Mutating a nanobody against a fungal HPt domain-containing protein

The target is a fungal HPt domain-containing protein: MPSDDHNDDGRNATSNLPDLGDAIDKATFGQILEMDDGDDDYDFSRSIVFGFFEQAEETFTDMDEALESKNLEELSRLGHFLKGSSATLGLKKVKDSCEKIQRYGKKENLDGSPQIDEELCLSRITETLKEVKVEYAEAEKTLKKFFNAT

The starting nanobody, numbered sequentially along its chain, is: QVQLVETGGGLVQAGGSLRLSCAASGRTLRLFPMAWFRQAPGTEREFVALILRGGGTKYADSVKGRFVISRDNDKNMAYLQMNSLKSEDTAIYYCGATRSLDHRLLMEESGYDYWGQGTQVTVSS

Predicted structure:
């Protein structure tokens, strides 16, 4: 019985990828590696990923500042920004946590219904920000190990 | 919030060289890619070359081997060394930049938020 778990047909770069755990979507990340012109030296992909690390860490700093100033609108904007960047690299957990921050910053519950209690929104963002930093650290460790081994 | 200014354009004979410069000013924190695009009369703006903050580069096939992009992050400058120029290189050259990370849009005009006014490059026979 064939297994669909080994779907390599349209993604040559993913056939030799190490196990990236749950932190990184192998198929999505493999698409980034294909931008290295087939050399497999990965200089271009490394530049993309390490640029993302710089932006993510700056964004977390901005989120901490926005929390201190209780600026829900800014938190929503920052969550939206990092959600998009994380999605393109295959960081599903980080993407999903950033979407939560985006929704809470819009004064919404996760189902999209209104939440007018701004202190509850801020409290939920505080807890979600702690979670996303842990998820990010796992992804960062995994990807740094990948690029240091190559 | 970010201003881009191109310099270095001009008239050059086929086979010659030019070096374009792009200076970024204003809120340049988190600028990720910087790129050159060009537009000849009656055409759409087309990708020429890009350079990421970390040094990774891509080139359009039509300029590969003749053009070299480089970047000075401390000065917020990008450069395009254009060698072996051909008449089909005649165009207005635009510098673009963005903070956004979306690898699928790096070679697309729509992937860039900030643009300069352009500098004319004319290659005569």
């Amino acid at each position: 019985m064939p297994s669909d778990d080994h779907n390599d047909d349209g993604r040559n770069a993913t056939s030799n990828l190490p196990d990236l755990g749950d932190a990184i979507d192998k198929a999505t990340f493999g698409q980034i590696l294909e931008m290295d012109d087939g050399d497999d030296d990965y200089d271009f992909s490394r530049s993309i990923v390490f640029g993302f690390f710089e932006q993510a860490e700056e964004t977390f700093t901005d989120m901490d500042e926005a929390l201190e100033s209780k600026n829900l609108e800014e938190l929503s904007r920052l969550g939206h920004f990092l959600k998009g960047s994380s999605a393109t690299l295959g960081l599903k957990k980080v993407k999903d946590s950033c979407e939560k921050i985006q929704r809470y910053g819009k004064k919404e519950n996760l189902d999209g219904s209104p939440q007018i209690d701004e202190e509850l929104c801020l409290s939920r963002i505080t807890e979600t920000l702690k979670e996303v930093k842990v998820e990010y650290a796992e992804a960062e460790k995994t990807l740094k190990k990948f690029f240091n081994a190559t | 919030q970010v201003q881009l200014v191109e310099t270095g354009g001009g008239l050059v004979q086929a086979g010659g060289s030019l070096r374009l410069s792009c200076a970024a000013s204003g809120r340049t924190l988190r600028l990720f890619p910087m790129a050159w695009f060009r537009q000849a009369p009656g055409t759409e703006r087309e990708f020429v070359a890009l350079i990421l903050r970390g040094g990774g580069t891509k080139y359009a096939d039509s300029v590969k081997g003749r053009f070299v992009i480089s970047r000075d992050n401390d000065k917020n400058m990008a450069y395009l060394q254009m060698n072996s120029l051909k008449s089909e290189d005649t165009a207005i050259y635009y510098c673009g930049a963005t903070r956004s990370l979306d690898h699928r849009l790096l070679m697309e005009e729509s992937g860039y938020d900030y643009w300069g006014q352009g500098t004319q490059v004319t290659v005569s026979s």

All structures and outcomes here are computed predictions, and none has been confirmed by experiment.

In the binder's CDR3 loop, Leu101 rests against the target's Ile48, Phe52, Ser85 and Leu89, and His103 against its Ile32, Met35 and Thr88. Would L101H/H103N make the binder better? Probably not; it looks far worse. No reliable binding arrangement emerges. Polar side chains may suit this largely hydrophobic surface poorly, though neither mutation is tested alone.

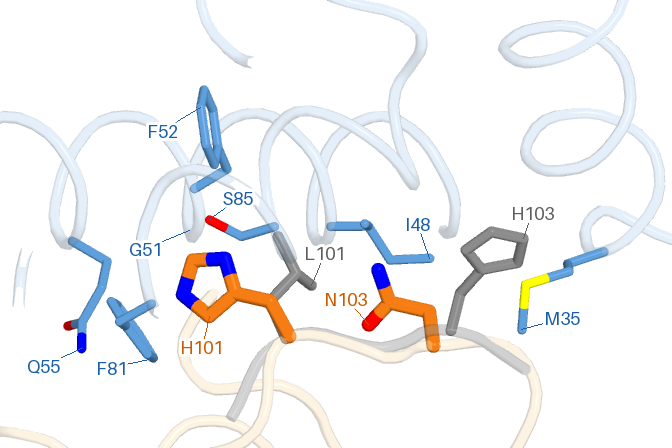
L101H/H103N near target Met35, Ile48 and Phe52, with old side chains gray, new ones orange and target residues blue. Only one of the repeated predictions is pictured each time, with dashes for its possible hydrogen bonds; some don't hold up in repeat predictions, and the text doesn't count them.

The binder's Phe32, in CDR1, lies against target Ile48, Gly51 and Gln55, while Leu106, in CDR3, meets target Phe44. Is F32Q/L106E expected to enhance or reduce affinity? It is expected to reduce it sharply. The binder cannot be placed with confidence, plausibly because polar and charged groups replace hydrophobic contacts.

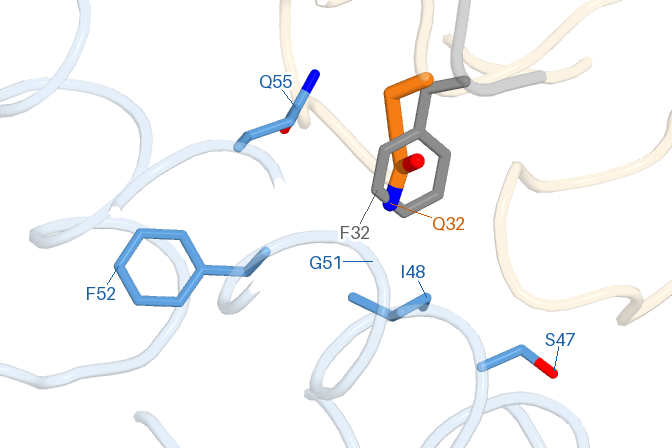
F32Q beside target Ile48, Gly51 and Gln55.

The starting binder still has Leu101 by target Phe52 and His103 by target Met35. Would the L101I/H103P variant bind better or worse? Far better, by prediction, and it becomes the best design so far. Ile101 fits against target Phe52, Ser85, Thr88 and Leu89, and Pro103 against target Ile32, Met35 and Ile48. Nonpolar side chains seem to suit this patch, and proline may steady the loop, but the credit belongs to the pair.

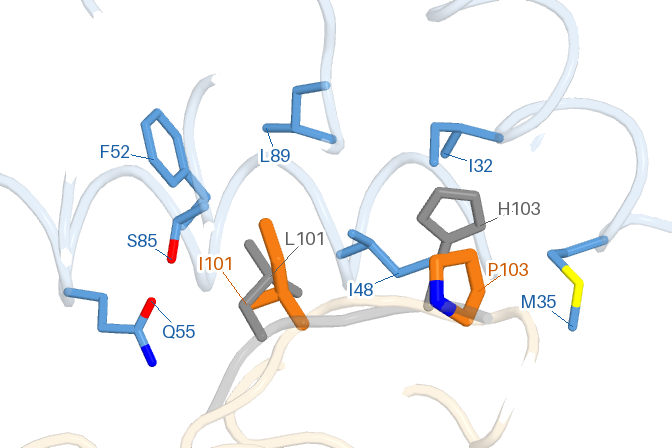
L101I/H103P among target Ile32, Met35, Phe52 and Leu89.

Met107, in the binder's CDR3, has no lasting contact with the target. Is the predicted effect of M107L on affinity positive, negative or null? Strongly negative. Leu107 only grazes target Met35, and binder Arg30 loses contact with target Gln55 and Asp62. The contacts do not clearly explain so large a drop.

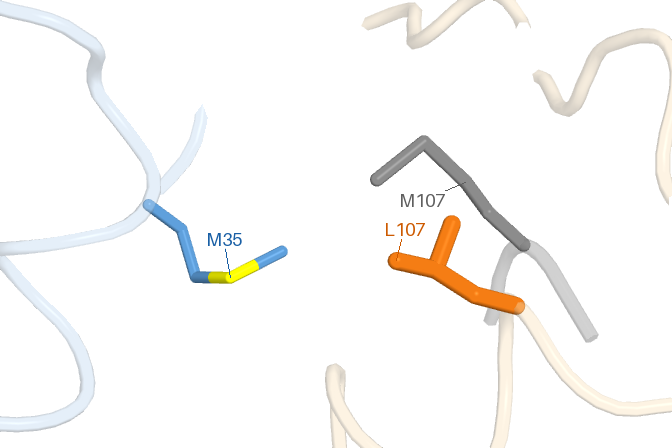
M107L beside target Met35.

The binder's Met34, in CDR1, also makes no steady target contact. Would M34I improve the binder? Probably not; it looks unchanged, so methionine stays. Ile34 remains off the interface. Binder Arg30 loses the same contacts as in the previous variant while pairing with target Glu58, suggesting that its partners are exchangeable.

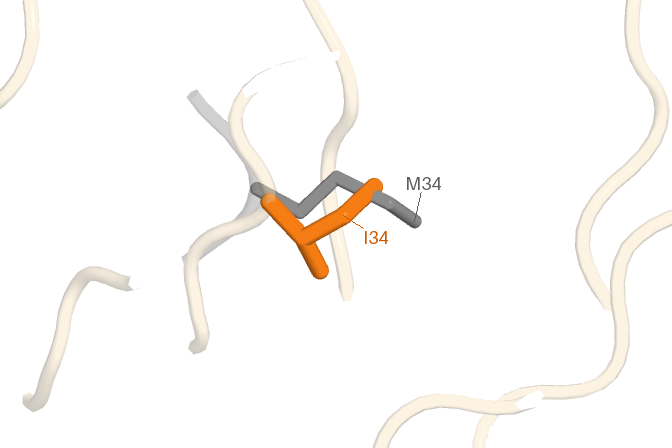
M34I, with no target residue near enough to draw.

In CDR2, the Gly56 backbone hydrogen-bonds to target Ser47. Binder Lys58 forms a salt bridge with target Asp37, bonds to the Met35 backbone and leans on Met35 and Phe44. Is G56Y/K58T expected to raise or lower affinity? Neither, and the pair is not kept. Thr58 has no steady contact, while Tyr56 settles against target Asp43 and Phe44, perhaps offsetting the loss.

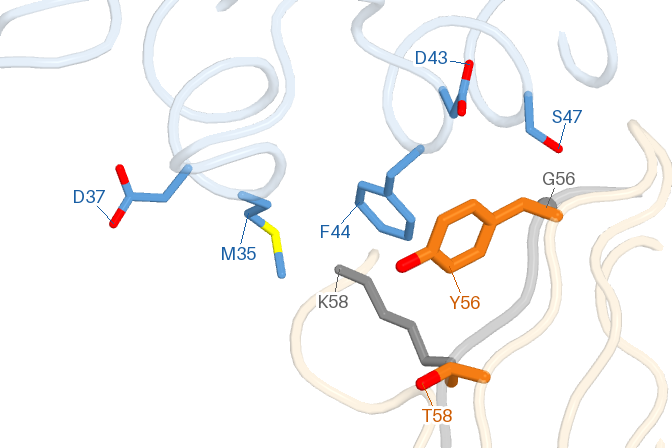
G56Y/K58T near target Met35, Asp37, Asp43 and Phe44.

The binder's Leu31, in CDR1, has no regular partner on the target. Would the L31Y variant bind better or worse than the best design so far? It is predicted to bind worse. Tyr31 reaches target Glu54 and Glu58, but covering acidic groups with a ring may cost them water without supplying a countercharge.

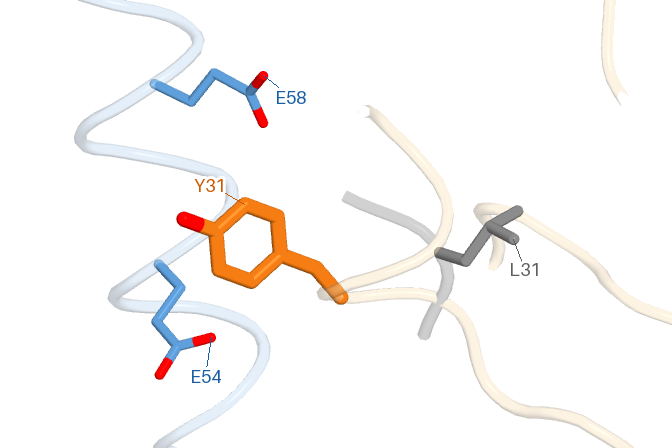
L31Y beside target Glu54 and Glu58, with the old binder overlaid on the new pose.

Arg99, in CDR3, touches target Phe81 and hydrogen-bonds through its backbone to target Gln55. If it changes along with binder Leu31, is the modelled effect of L31Y/R99Q positive, negative or null? Strongly negative. Gln99 keeps both contacts, and Tyr31 meets target Glu54. R99Q seems to deepen the loss when Tyr31 is present, for reasons the contacts leave unclear.

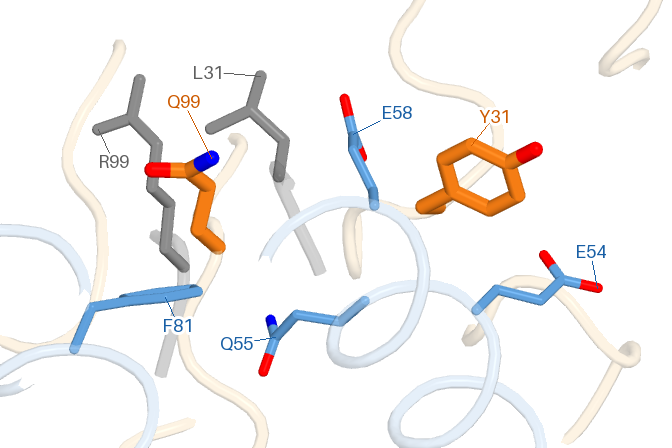
L31Y/R99Q near target Glu54, Gln55, Glu58 and Phe81.

In the best design so far, Leu106 no longer touches the target consistently. Would L106I make the binder better? Probably not; it looks unchanged and is set aside. Ile106 just brushes target Phe44, and a similar hydrophobic side chain at the rim presumably alters little.

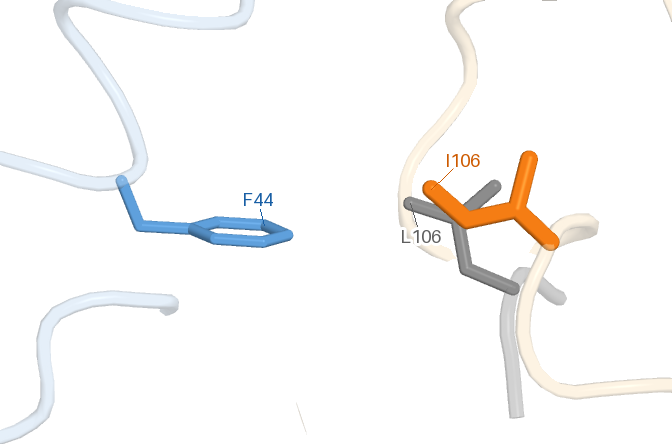
L106I beside target Phe44.

Arg30, in CDR1, hydrogen-bonds to target Gln55 and Thr59, touches Phe81 and pairs with Asp62. Leu52, in CDR2, sits against target Phe44, Ser47 and Ile48. Is R30Y/L52I expected to strengthen or weaken binding? Neither, so it is not adopted. Tyr30 covers similar ground and hydrogen-bonds to target Asp62, while Ile52 retains the leucine's partners, so both may be adequate substitutes.

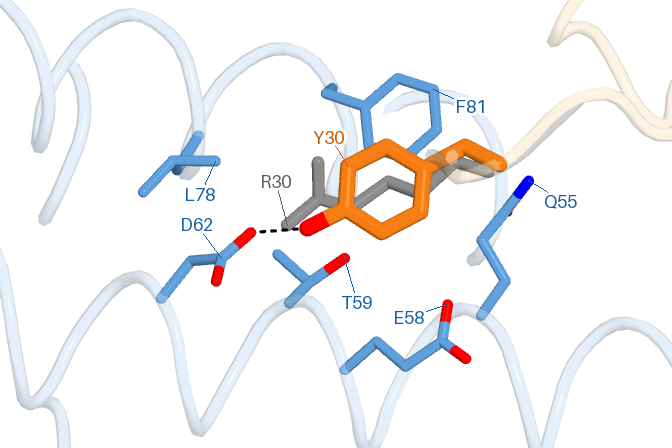
R30Y among target Gln55, Glu58, Thr59, Asp62 and Phe81.

The binder's Pro33, in CDR1, lacks a steady contact, while its Arg99 still meets target Gln55 and Phe81. Would the P33N/R99Q variant bind better or worse than the best design so far? Better, the prediction says, and both mutations carry forward. Asn33 stays off the target and Gln99 preserves the old contacts, so neither offers a direct explanation. Since R99Q fares badly alongside L31Y, its effect may depend on CDR1, or P33N may supply the gain.

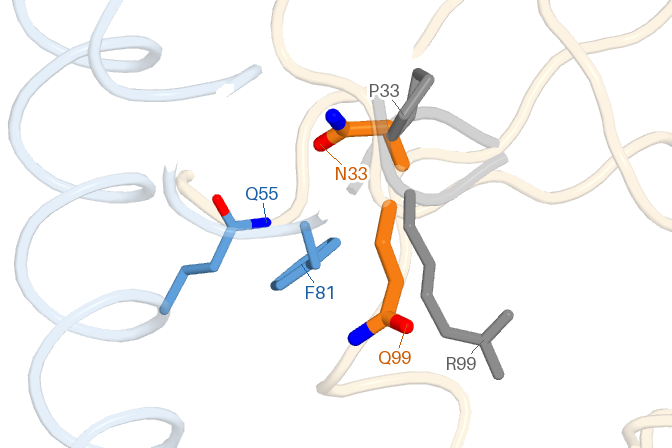
P33N/R99Q with target Gln55 and Phe81.

Gly54, in the binder's CDR2, makes a backbone hydrogen bond to target Ser47. Is the computed effect of G54A on affinity positive, negative or null? Positive, and the mutation is kept. Ala54 nestles against that serine, which now bonds to the backbone of binder Gly55. The methyl group probably adds packing and may restrain the glycine-rich loop.

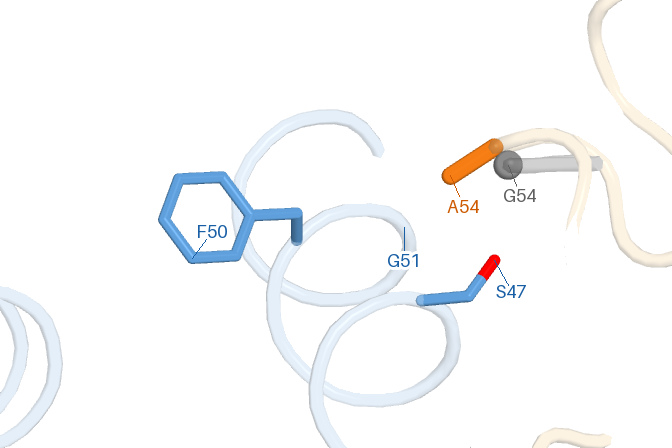
G54A near target Ser47, Phe50 and Gly51.

Binder Leu52 covers target Phe44, Ser47 and Ile48, and binder Lys58 engages target Met35, Asp37 and Phe44. Would L52Q/K58L improve the design? Probably not; it looks worse. Both new residues touch target Phe44, and Gln52 hydrogen-bonds to Ser47, but the lysine's salt bridge and hydrogen bond disappear. Losing these along with some leucine packing may be the cost, though the two mutations cannot be separated.

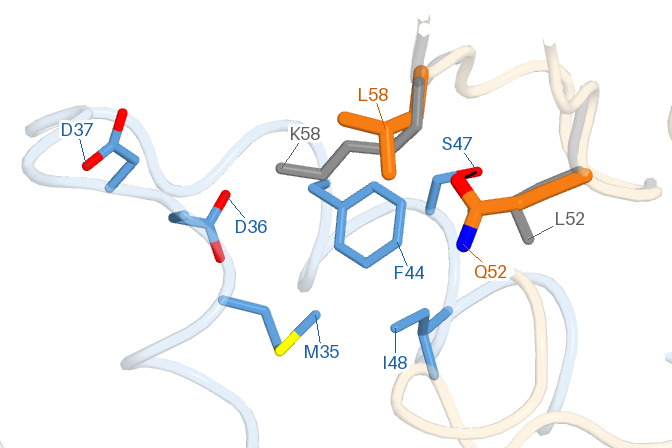
L52Q/K58L near target Met35, Asp37, Phe44 and Ser47.

Also in CDR2, Leu50 rests on target Phe44, while Arg53 touches target Gly51 and forms salt bridges with Glu54 and Glu58. Is L50E/R53K expected to enhance or reduce affinity? It is expected to reduce it greatly. Glu50 puts a charge against the target's aromatic ring, and Lys53 contacts target Gly51 and Glu54 without the salt bridges. Either change could be responsible.

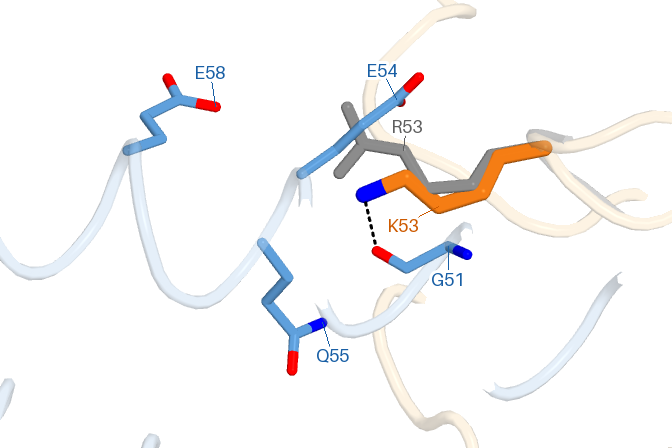
R53K beside target Gly51, Glu54 and Glu58.

The binder's Leu31 now skims target Glu58. Would the L31Q variant bind better or worse than the best design so far? About the same, by prediction, so leucine stays. Gln31 makes equally light contact, suggesting that this peripheral site accepts a flexible polar side chain more readily than a bulky ring.

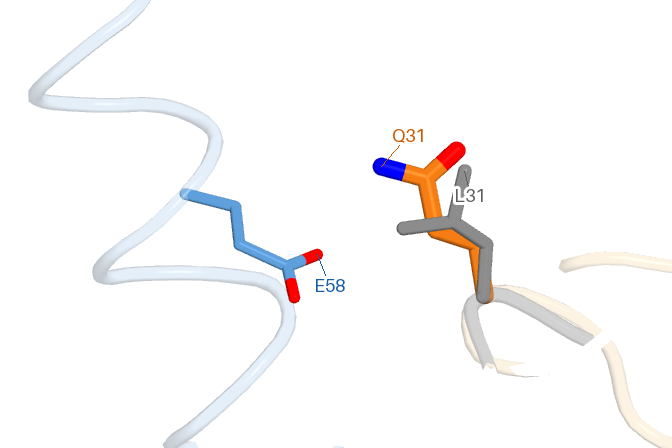
L31Q beside target Glu58.

The binder's Thr28, in CDR1, has no stable contact, while its Leu52 lies on target Phe44, Ser47 and Ile48. Is the predicted effect of T28P/L52N positive, negative or null? Essentially null, and the pair is left out. Pro28 stays off the interface, and Asn52 trades packing for a hydrogen bond to target Ser47. That bond, or a stiffer CDR1, may compensate.

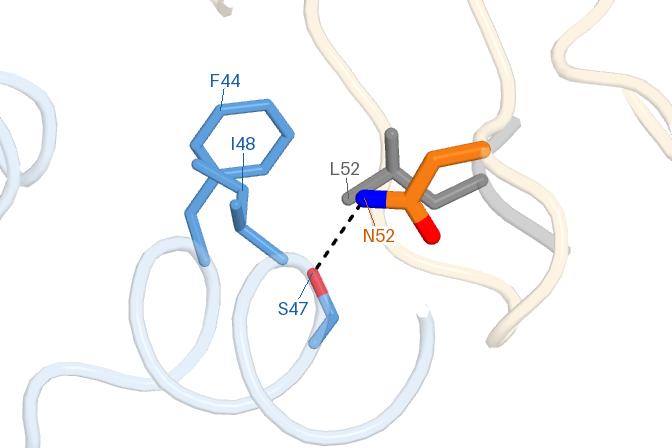
L52N near target Phe44, Ser47 and Ile48.

The best design overall, predicted to bind far better than the start, carries P33N/G54A/R99Q/L101I/H103P: QVQLVETGGGLVQAGGSLRLSCAASGRTLRLFNMAWFRQAPGTEREFVALILRAGGTKYADSVKGRFVISRDNDKNMAYLQMNSLKSEDTAIYYCGATQSIDPRLLMEESGYDYWGQGTQVTVSS

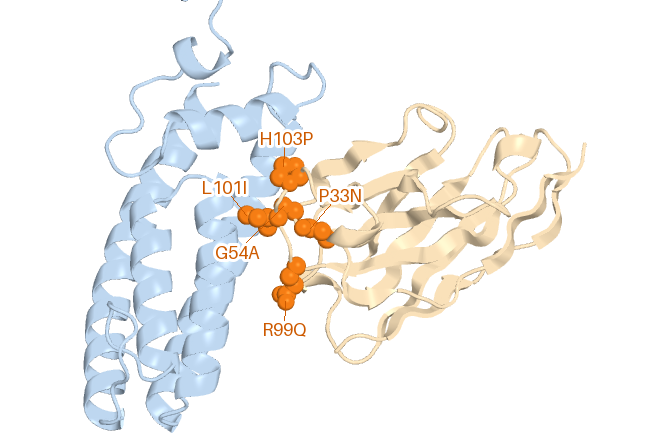
The final complex, with the target pale blue, the binder pale orange and side chains that differ from the start as orange spheres.

Against this target, the predictions favor nonpolar CDR3 side chains, with Ile101 on the target's Phe52 and Leu89 and Pro103 on its Ile32 and Met35. Binder Gln99, next to target Gln55 and Phe81, is favored together with Asn33. In CDR2, they favor hydrophobic Leu50 on target Phe44, small Ala54 and the following glycines at target Ser47, and positive charges, with Arg53 facing target Glu54 and Glu58 and Lys58 facing target Asp37. Binder positions 30 and 52 appear more adaptable. The predictions discourage tyrosine at 31, leucine at 107, and paired mutations that make positions 32, 50, 101 or 106 polar or acidic.